# Antibody mutations at the surface of a GLPGLI family protein

The surface covered by this antibody Fv consists mainly of strands and loops, with aromatic and aliphatic side chains lying among charged ones. It belongs to a GLPGLI family protein from Chryseobacterium, of which the sequence here may be a single domain.

Target sequence: MKNFTLIPVLILNSFLYSQQKIEIRIKRIIEFEKSYVFKFKNLKTRKVDYFFSYKKDTCDSGAKICKGKKYVIVMSEFTIPHQNDGNTYLMQIDDFTLPSDYKLYYSDNVKGLYVCK

Starting design: VH: EVQLVQSGAEVKKPGASVKVSCKASGYTFGDYFIHWVRQAPGQGLEWIGGIHDGLDIIKYRRKFQGRVTMTADTSTSTVYMELSSLRSEDTAVYYCTRLKATSGGNLLDYWGQGTLVTVSS VL: DVQVTQSPSSLSASVGDRVTITCRSSQSLLHYNGNNQLSWYLHKPGKAPQLLIYGASTRASGVPDRFSGSGSGTDFTLTISSLQPEDFATYYCLQGLFLPLTFGQGTKVEIK

Backbone model:
Amino acid sequence: MKNFTLIPVLILNSFLYSQQKIEIRIKRIIEFEKSYVFKFKNLKTRKVDYFFSYKKDTCDSGAKICKGKKYVIVMSEFTIPHQNDGNTYLMQIDDFTLPSDYKLYYSDNVKGLYVCK
Amino acid sequence: EVQLVQSGAEVKKPGASVKVSCKASGYTFGDYFIHWVRQAPGQGLEWIGGIHDGLDIIKYRRKFQGRVTMTADTSTSTVYMELSSLRSEDTAVYYCTRLKATSGGNLLDYWGQGTLVTVSS
Amino acid sequence: DVQVTQSPSSLSASVGDRVTITCRSSQSLLHYNGNNQLSWYLHKPGKAPQLLIYGASTRASGVPDRFSGSGSGTDFTLTISSLQPEDFATYYCLQGLFLPLTFGQGTKVEIK
């Protein structure tokens, strides 16, 4: 159902499906060739983590995501198979890299720069 | 054309600090990690740390934690590496290099010309 | 830290020789996206390192086809099919999957 940036090997073993409703403040929006990456603060835990969206995805109507603004986003943690529990792993999504000591999320209702209705 | 241009050679005494700059051009500065790698005389290449200006991420190799500070100036597309409490074993050529993430793998495709830092009493 | 070990540490060769350098990682470098996160670099004194191969086997732009890479998981090989005068240098492999990034100790290729 979801358009993950997936290589076929990843599809076989690696889906995390648990959704979380997270109240966040957007700290930074970073534009890559095919993706937007959003640095956010979780307002309950105070942790800073990331979620991403694809530029090609669109919604007919929605609220634009802006730096400094608060949102409640339903997100799933993007997880990978256990590769090495003791090391920082360089997660690579198409056109960007994120060290694994940060959490990366994906949301069904965020398309491009918008929270879709 | 992608270029990484580093500041000139430095001679320092033990206990001092050095700050090496790396000015990037020819690409979108914030899209890539810039890593620092050094080579001491007679030794191999050693990763020190890296900074991603766009993602606002900085990572240091553990042995340098507490002595190294990396910063970026987005307006000049320049990364700085400052190494403090210098010792003679910090004598090395210091390189900045760009990590490119591709579907075919991670790679260090462009390197600065190197900066010799000599630490002697 | 992931350890990366090159063999041999040095070798002597003549122009036209086939040269093989190996790199062994203490952990698999196969990324979950299917790519091996190993790259090879050429380094000459007084010059910056130069990328040769990435993804274990993909030649970087502008690198002559006499350079080839192979291997997967923990064992990797760089081959120079016919050594040229400009190929006398030190060669390094790099694992790019884990932080800290780690280089092999280097292989010096010297003229016989």

All structures and effects on binding are computed, and none has been tested experimentally. Numbering is sequential along each chain. Antibody residues carry the label VH or VL, and unlabelled residues belong to the target.

Initially, CDR-H2 covers Ile30, Phe32, Val37 and Tyr50, CDR-H3 meets Gln92, and CDR-L1 and CDR-L3 follow the stretch from Asn87 to Gln92. Each variant is made from, and compared with, the baseline, meaning the best design so far.

## VH L55I and VL L99Y

With VH L55I and VL L99Y, the modelled interaction gets much weaker. In the baseline, VH Leu55 rests against Ile30, Phe32, Val37 and Tyr50, while VL Leu99 contacts Thr88, Leu90 and Pro99 and pairs its backbone with that of Thr88. The variant has no reliable placement. Branching nearer the backbone at one site, or a bulky ring at the other, may spoil a close fit.

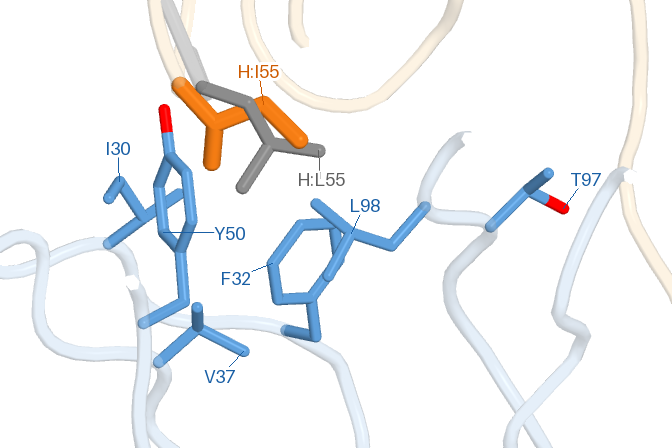
VH L55I is overlaid on the baseline pose near Ile30, Phe32, Val37 and Tyr50, with the old side chain gray, the new one orange and target residues blue. Only one of the repeated predictions is pictured each time, with dashes for its possible hydrogen bonds; a bond that most other predictions lack is treated as absent in the text.

## VH D56N and A101L, VL L30F and L99V

Combining VH D56N and A101L with VL L30F and L99V is predicted to be strongly deleterious. Asparagine lacks the charge behind the salt bridge from VH Asp56 to Lys39, leucine may crowd Gln92 where VH Ala101 fits, and valine has less reach than VL Leu99. VL Leu30 has no consistent contact to lose. The resulting pose is too uncertain to separate these possibilities.

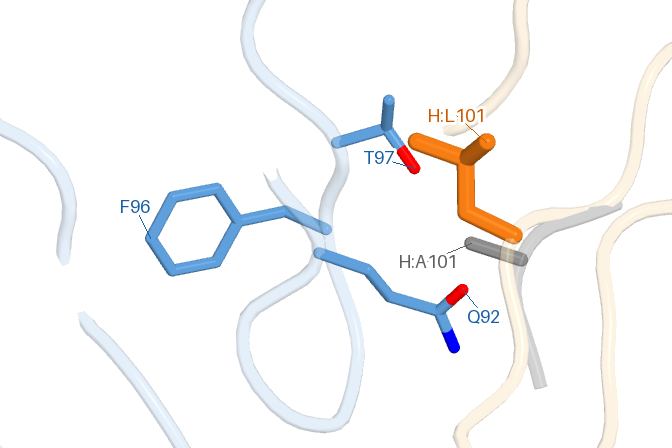
VH A101L is superimposed on the baseline pose beside Gln92, Phe96 and Thr97.

## VH D56E, VL N33G, Q37L and L99T

VH D56E with VL N33G, Q37L and L99T greatly weakens the modelled interaction, and no dependable pose emerges. Glutamate keeps the charge facing Lys39 but extends it, while threonine puts a short, polar side chain by Leu90 and Pro99. VL Asn33 and VL Gln37 only graze Gln92 in the baseline, although their replacement could also contribute.

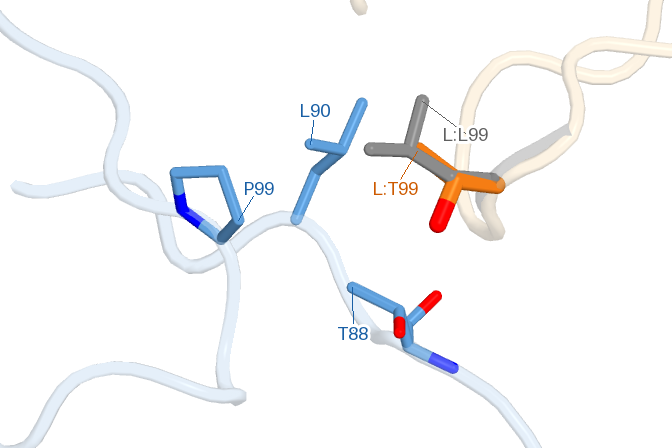
VL L99T is placed on the baseline pose with Thr88, Leu90 and Pro99.

## VH D56Y and VL Q27T

Pairing VH D56Y with VL Q27T is predicted to be highly deleterious. Tyrosine cannot form the salt bridge to Lys39, whereas VL Gln27 has only a marginal contact with Asn87 to give up. The VH mutation thus seems the likelier cause, but the new contacts cannot be assigned.

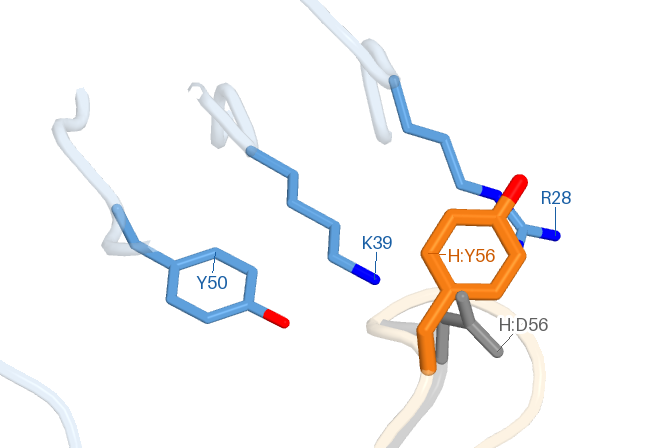
VH D56Y is laid onto the baseline pose near Arg28, Lys39 and Tyr50.

## VL Y32F and L99V

When VL Y32F accompanies VL L99V, the modelled interaction becomes far weaker. VL Tyr32 lies against Ile80 and Tyr89 and hydrogen bonds to the backbone of Gln92. Phenylalanine retains the ring without the hydroxyl for that bond, and valine may leave space beside Leu90. The variant lacks a trustworthy pose, so either could be responsible.

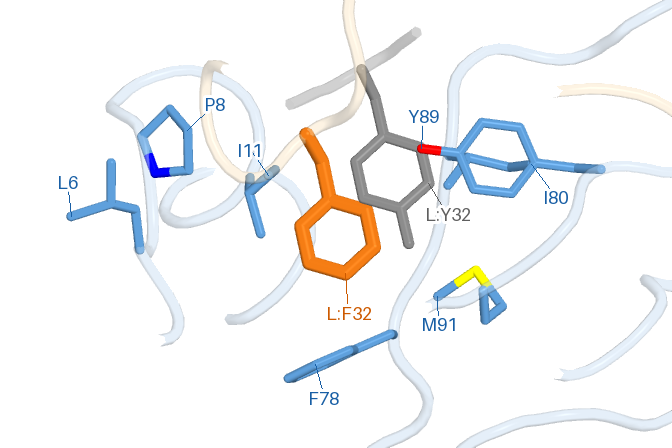
VL Y32F is shown with target residues including Phe78, Ile80, Tyr89 and Met91.

## VH L99I and A101Y, VL Y32F and G96L

The variant carrying VH L99I and A101Y with VL Y32F and G96L is predicted to be deleterious. VH Tyr101 lies on Phe96 and Thr97, replacing the alanine's contact with Gln92. VL Phe32 keeps Ile80 and gains Ile11, Phe15 and Phe78, but loses the hydrogen bonds to Tyr89 and Gln92. VH Ile99 gives up a faint contact with Thr97, and VL Leu96, like the glycine, only brushes Leu90. The new hydrophobic contacts apparently do not make up for the losses.

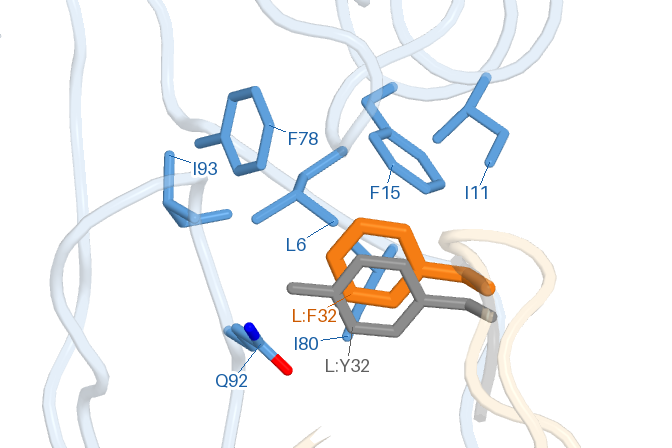
VL Y32F appears with Ile11, Phe15, Phe78, Ile80 and Gln92.

## VH A101Y and VL Y32F

On their own, VH A101Y and VL Y32F make the modelled interaction much weaker, leaving the pose unresolved. Both alter contacts with Gln92, one by enlarging a small side chain and the other by removing a hydroxyl. The additional mutations in the preceding variant seem to soften the loss, for reasons their sparse contacts do not reveal.

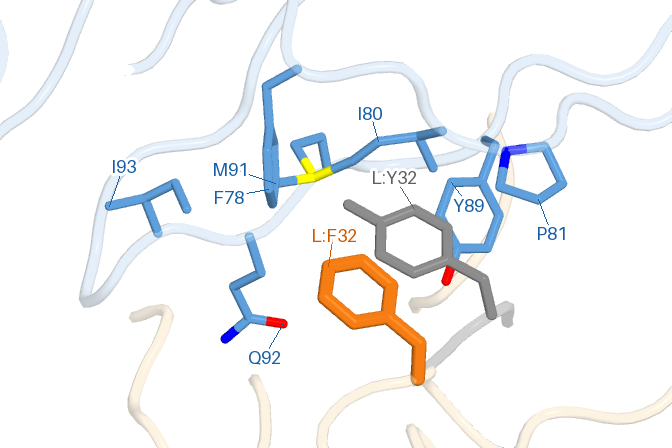
VL Y32F is drawn with Phe78, Ile80, Tyr89 and Gln92.

## VH G54V and I57W, VL H31Q and Y32I

For VH G54V and I57W with VL H31Q and Y32I, the predicted effect is severely deleterious. In the baseline, the VH Gly54 backbone bonds to Arg28, and VH Ile57 sits against Tyr50, Pro99 and Tyr102. VL His31 and VL Tyr32 both contact Tyr89 and bond to the target backbone. Added bulk in VH and lost rings in VL are both plausible causes, though no reliable pose supports either.

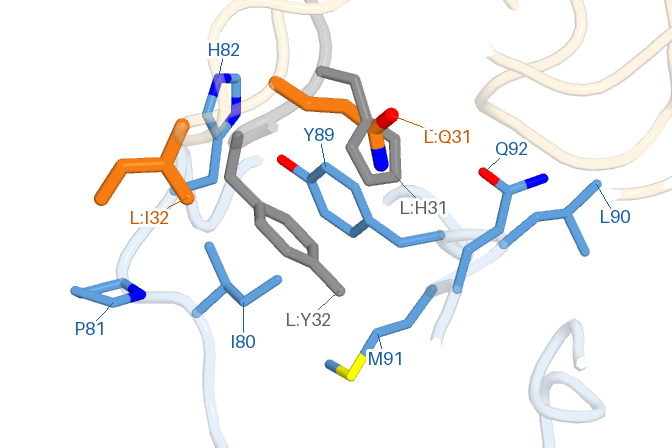
VL Y32I and H31Q are shown with Ile80, Tyr89, Leu90 and Gln92.

## VH H52Y and VL F98H

VH H52Y and VL F98H together weaken the modelled interaction sharply. VH His52 normally meets Phe32, and VL Phe98 lies against Asn87 and Tyr89. Both replacements are aromatic, yet the antibody is no longer placed with confidence, suggesting that ring size or polarity matters at one site or both.

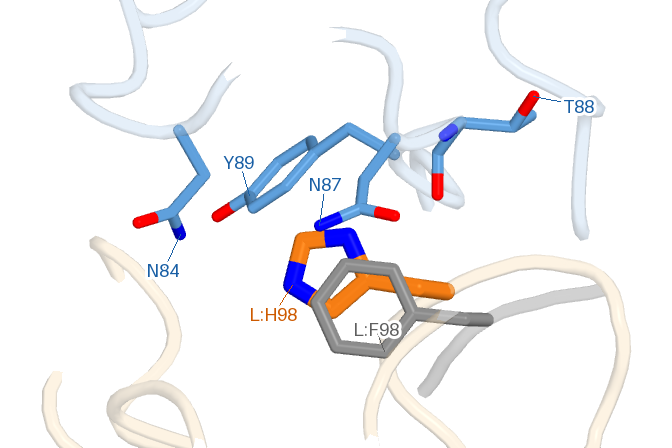
VL F98H appears with Asn84, Asn87, Thr88 and Tyr89.

## VH F33K and L55V, VL L99R and L101V

Introducing VH F33K and L55V with VL L99R and L101V is predicted to be very deleterious. VH Phe33 and VL Leu99 both contact Pro99, where partly burying a charge would probably be costly. Valine also shortens VH Leu55 in its hydrophobic patch and VL Leu101 at its slight contact with Leu90. The new arrangement remains undetermined.

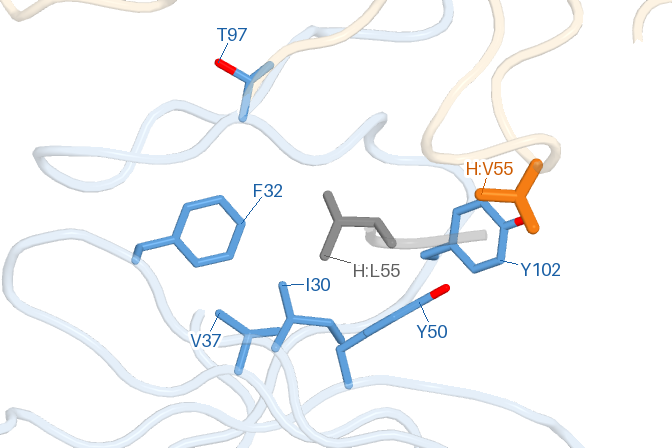
VH L55V is overlaid on the baseline pose among Ile30, Phe32, Val37 and Tyr50.

## VH G54K and VL L99E

With VH G54K and VL L99E, the modelled interaction gets far weaker and the pose is uncertain. Lysine brings positive charge near Arg28 and removes glycine's backbone freedom, while glutamate may suit Leu90 and Pro99 poorly compared with leucine. No mutation has been retained so far, so the starting design remains the baseline.

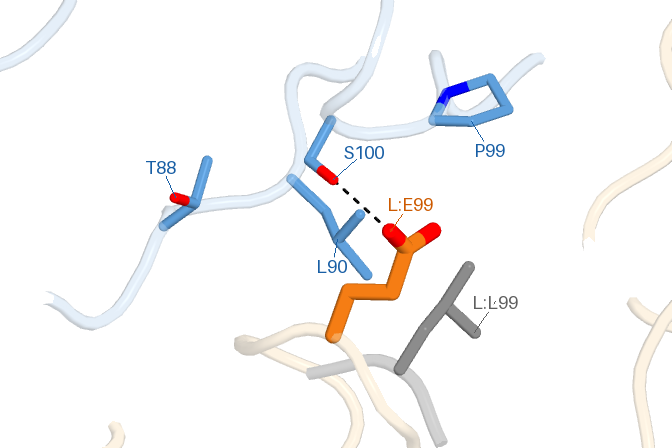
VL L99E is drawn with Thr88, Leu90, Pro99 and Ser100.

## VH G104A, VL L30K, N33R and G96L

The combination of VH G104A with VL L30K, N33R and G96L is predicted to be beneficial. Where VL Asn33 hardly reaches Gln92, the longer arginine lies against it and forms a salt bridge with Asp94. VL Lys30 gains a light touch on Tyr89, VL Leu96 only skims Leu90, and VH position 104 still has no persistent contact. The arginine offers the clearest explanation, although its effect is not isolated. All four mutations enter the baseline.

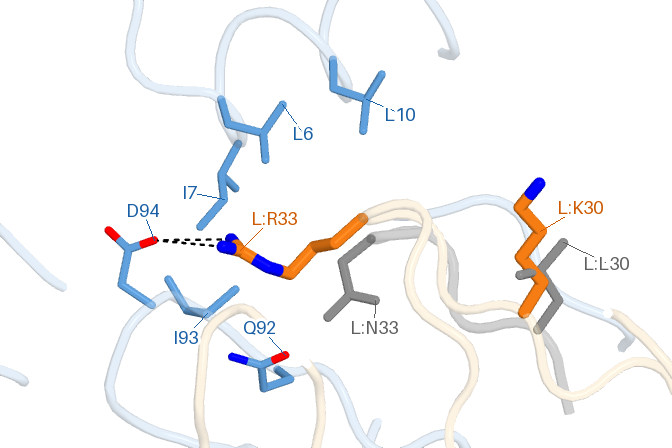
VL N33R and L30K are shown with Ile7, Gln92, Ile93 and Asp94.

## VH D31T and A104G

After VH D31T and the reversion VH A104G, the modelled interaction gets stronger. VH Asp31 rests on Phe32, whereas threonine only grazes Glu31 and Phe32, and neither residue at VH position 104 engages the target steadily. Elsewhere, VH Asp56 gains a salt bridge with Arg28. That bridge, or the removal of negative charge near Glu31, may account for the gain, but neither mutation can be credited alone. Both are carried forward.

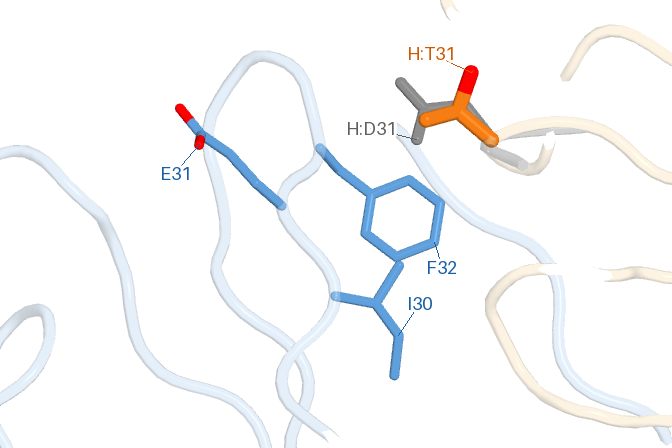
VH D31T appears beside Ile30, Glu31 and Phe32.

## VH S103Y and VL H31Y

VH S103Y with VL H31Y is predicted to be strongly deleterious, and the baseline stands. VL His31 contacts Tyr89 and Gln92 while hydrogen bonding to the Leu90 backbone, a geometry that tyrosine is unlikely to reproduce. VH Ser103 only just reaches Gln92, but a large ring there could crowd it. No well-defined pose distinguishes these explanations.

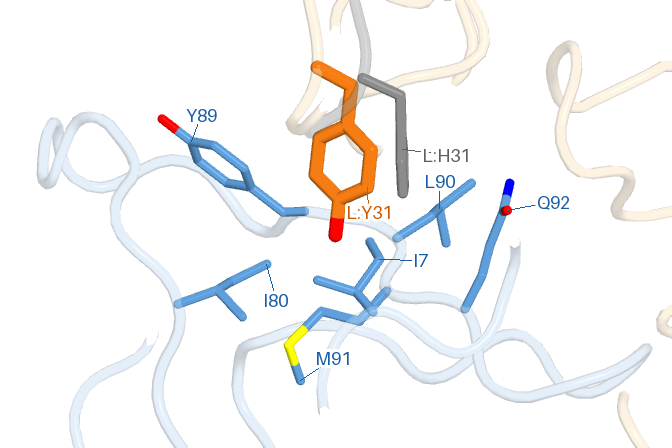
VL H31Y is drawn with Tyr89, Leu90, Met91 and Gln92.

## VH D53L and D56N

VH D53L and D56N leave the modelled interaction much weaker, and neither is kept. VH Leu53 preserves the backbone hydrogen bond to Arg28, but VH Asn56 has only glancing contact with Arg28 and Lys39 in place of the salt bridges. VH Ile57 also loses its packing against Tyr50. Negative charge therefore seems important opposite these basic residues, although both aspartates are removed at once.

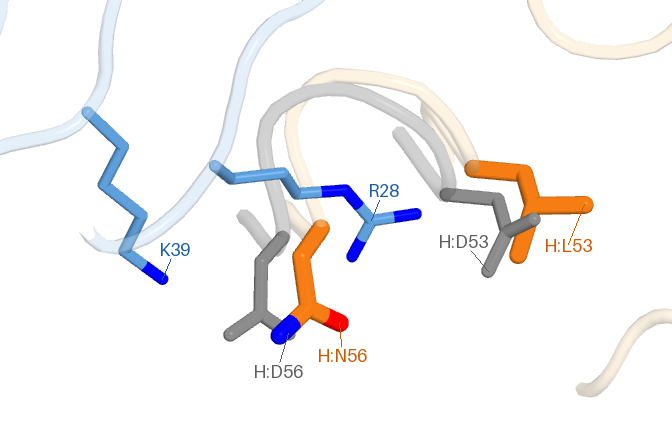
VH D56N and D53L are shown with Arg28 and Lys39.

## The resulting design

The best design is the baseline reached with VH D31T and A104G. It differs from the start by VH D31T and VL L30K, N33R and G96L. Its modelled interaction is much stronger than the starting one, and its interface is predicted with moderate confidence.

Final design: VH: EVQLVQSGAEVKKPGASVKVSCKASGYTFGTYFIHWVRQAPGQGLEWIGGIHDGLDIIKYRRKFQGRVTMTADTSTSTVYMELSSLRSEDTAVYYCTRLKATSGGNLLDYWGQGTLVTVSS VL: DVQVTQSPSSLSASVGDRVTITCRSSQSLKHYRGNNQLSWYLHKPGKAPQLLIYGASTRASGVPDRFSGSGSGTDFTLTISSLQPEDFATYYCLQLLFLPLTFGQGTKVEIK

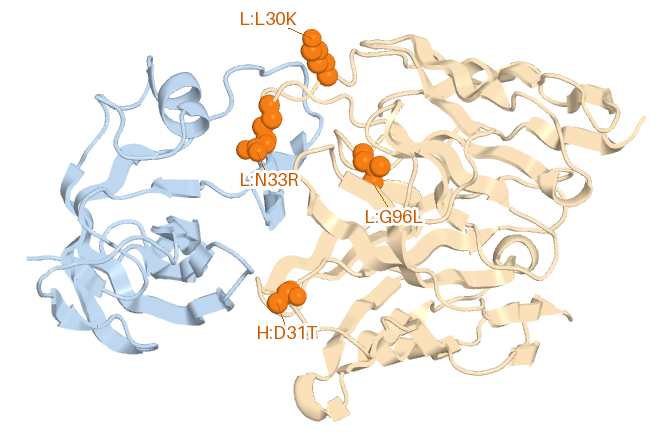
The final complex shows the target in pale blue, the antibody in pale orange and side chains that differ from the start as orange spheres.

## What the target asks of a binder

In VH, the predictions favor Leu55 against the target's Ile30, Phe32, Val37 and Tyr50, with hydrophobic VH Phe33 and VH Ile57 covering Pro99. Complementary charges accompany this packing: VH Asp56 faces Arg28 and Lys39, and VH Lys59 faces Asp101. Small residues appear preferable at VH positions 54 and 101.

Along the stretch from Asn87 to Gln92, they favor the hydrogen-bonding rings of VL His31 and VL Tyr32, the aromatic VL Phe98, and VL Leu97 and VL Leu99, which combine nonpolar packing with backbone pairing. A long, basic side chain at VL position 33 extends this region to Asp94.

The predicted gains come from variants that leave these core residues intact and mostly alter lightly engaged positions. Because every variant combines mutations, individual preferences remain inferences. Within that limit, the predictions argue against replacing VH Asp56, reshaping VH Leu55 or VL Leu99, placing charge at the hydrophobic contacts with Leu90 and Pro99, and sacrificing the hydrogen bonds from CDR-L1 to the target backbone.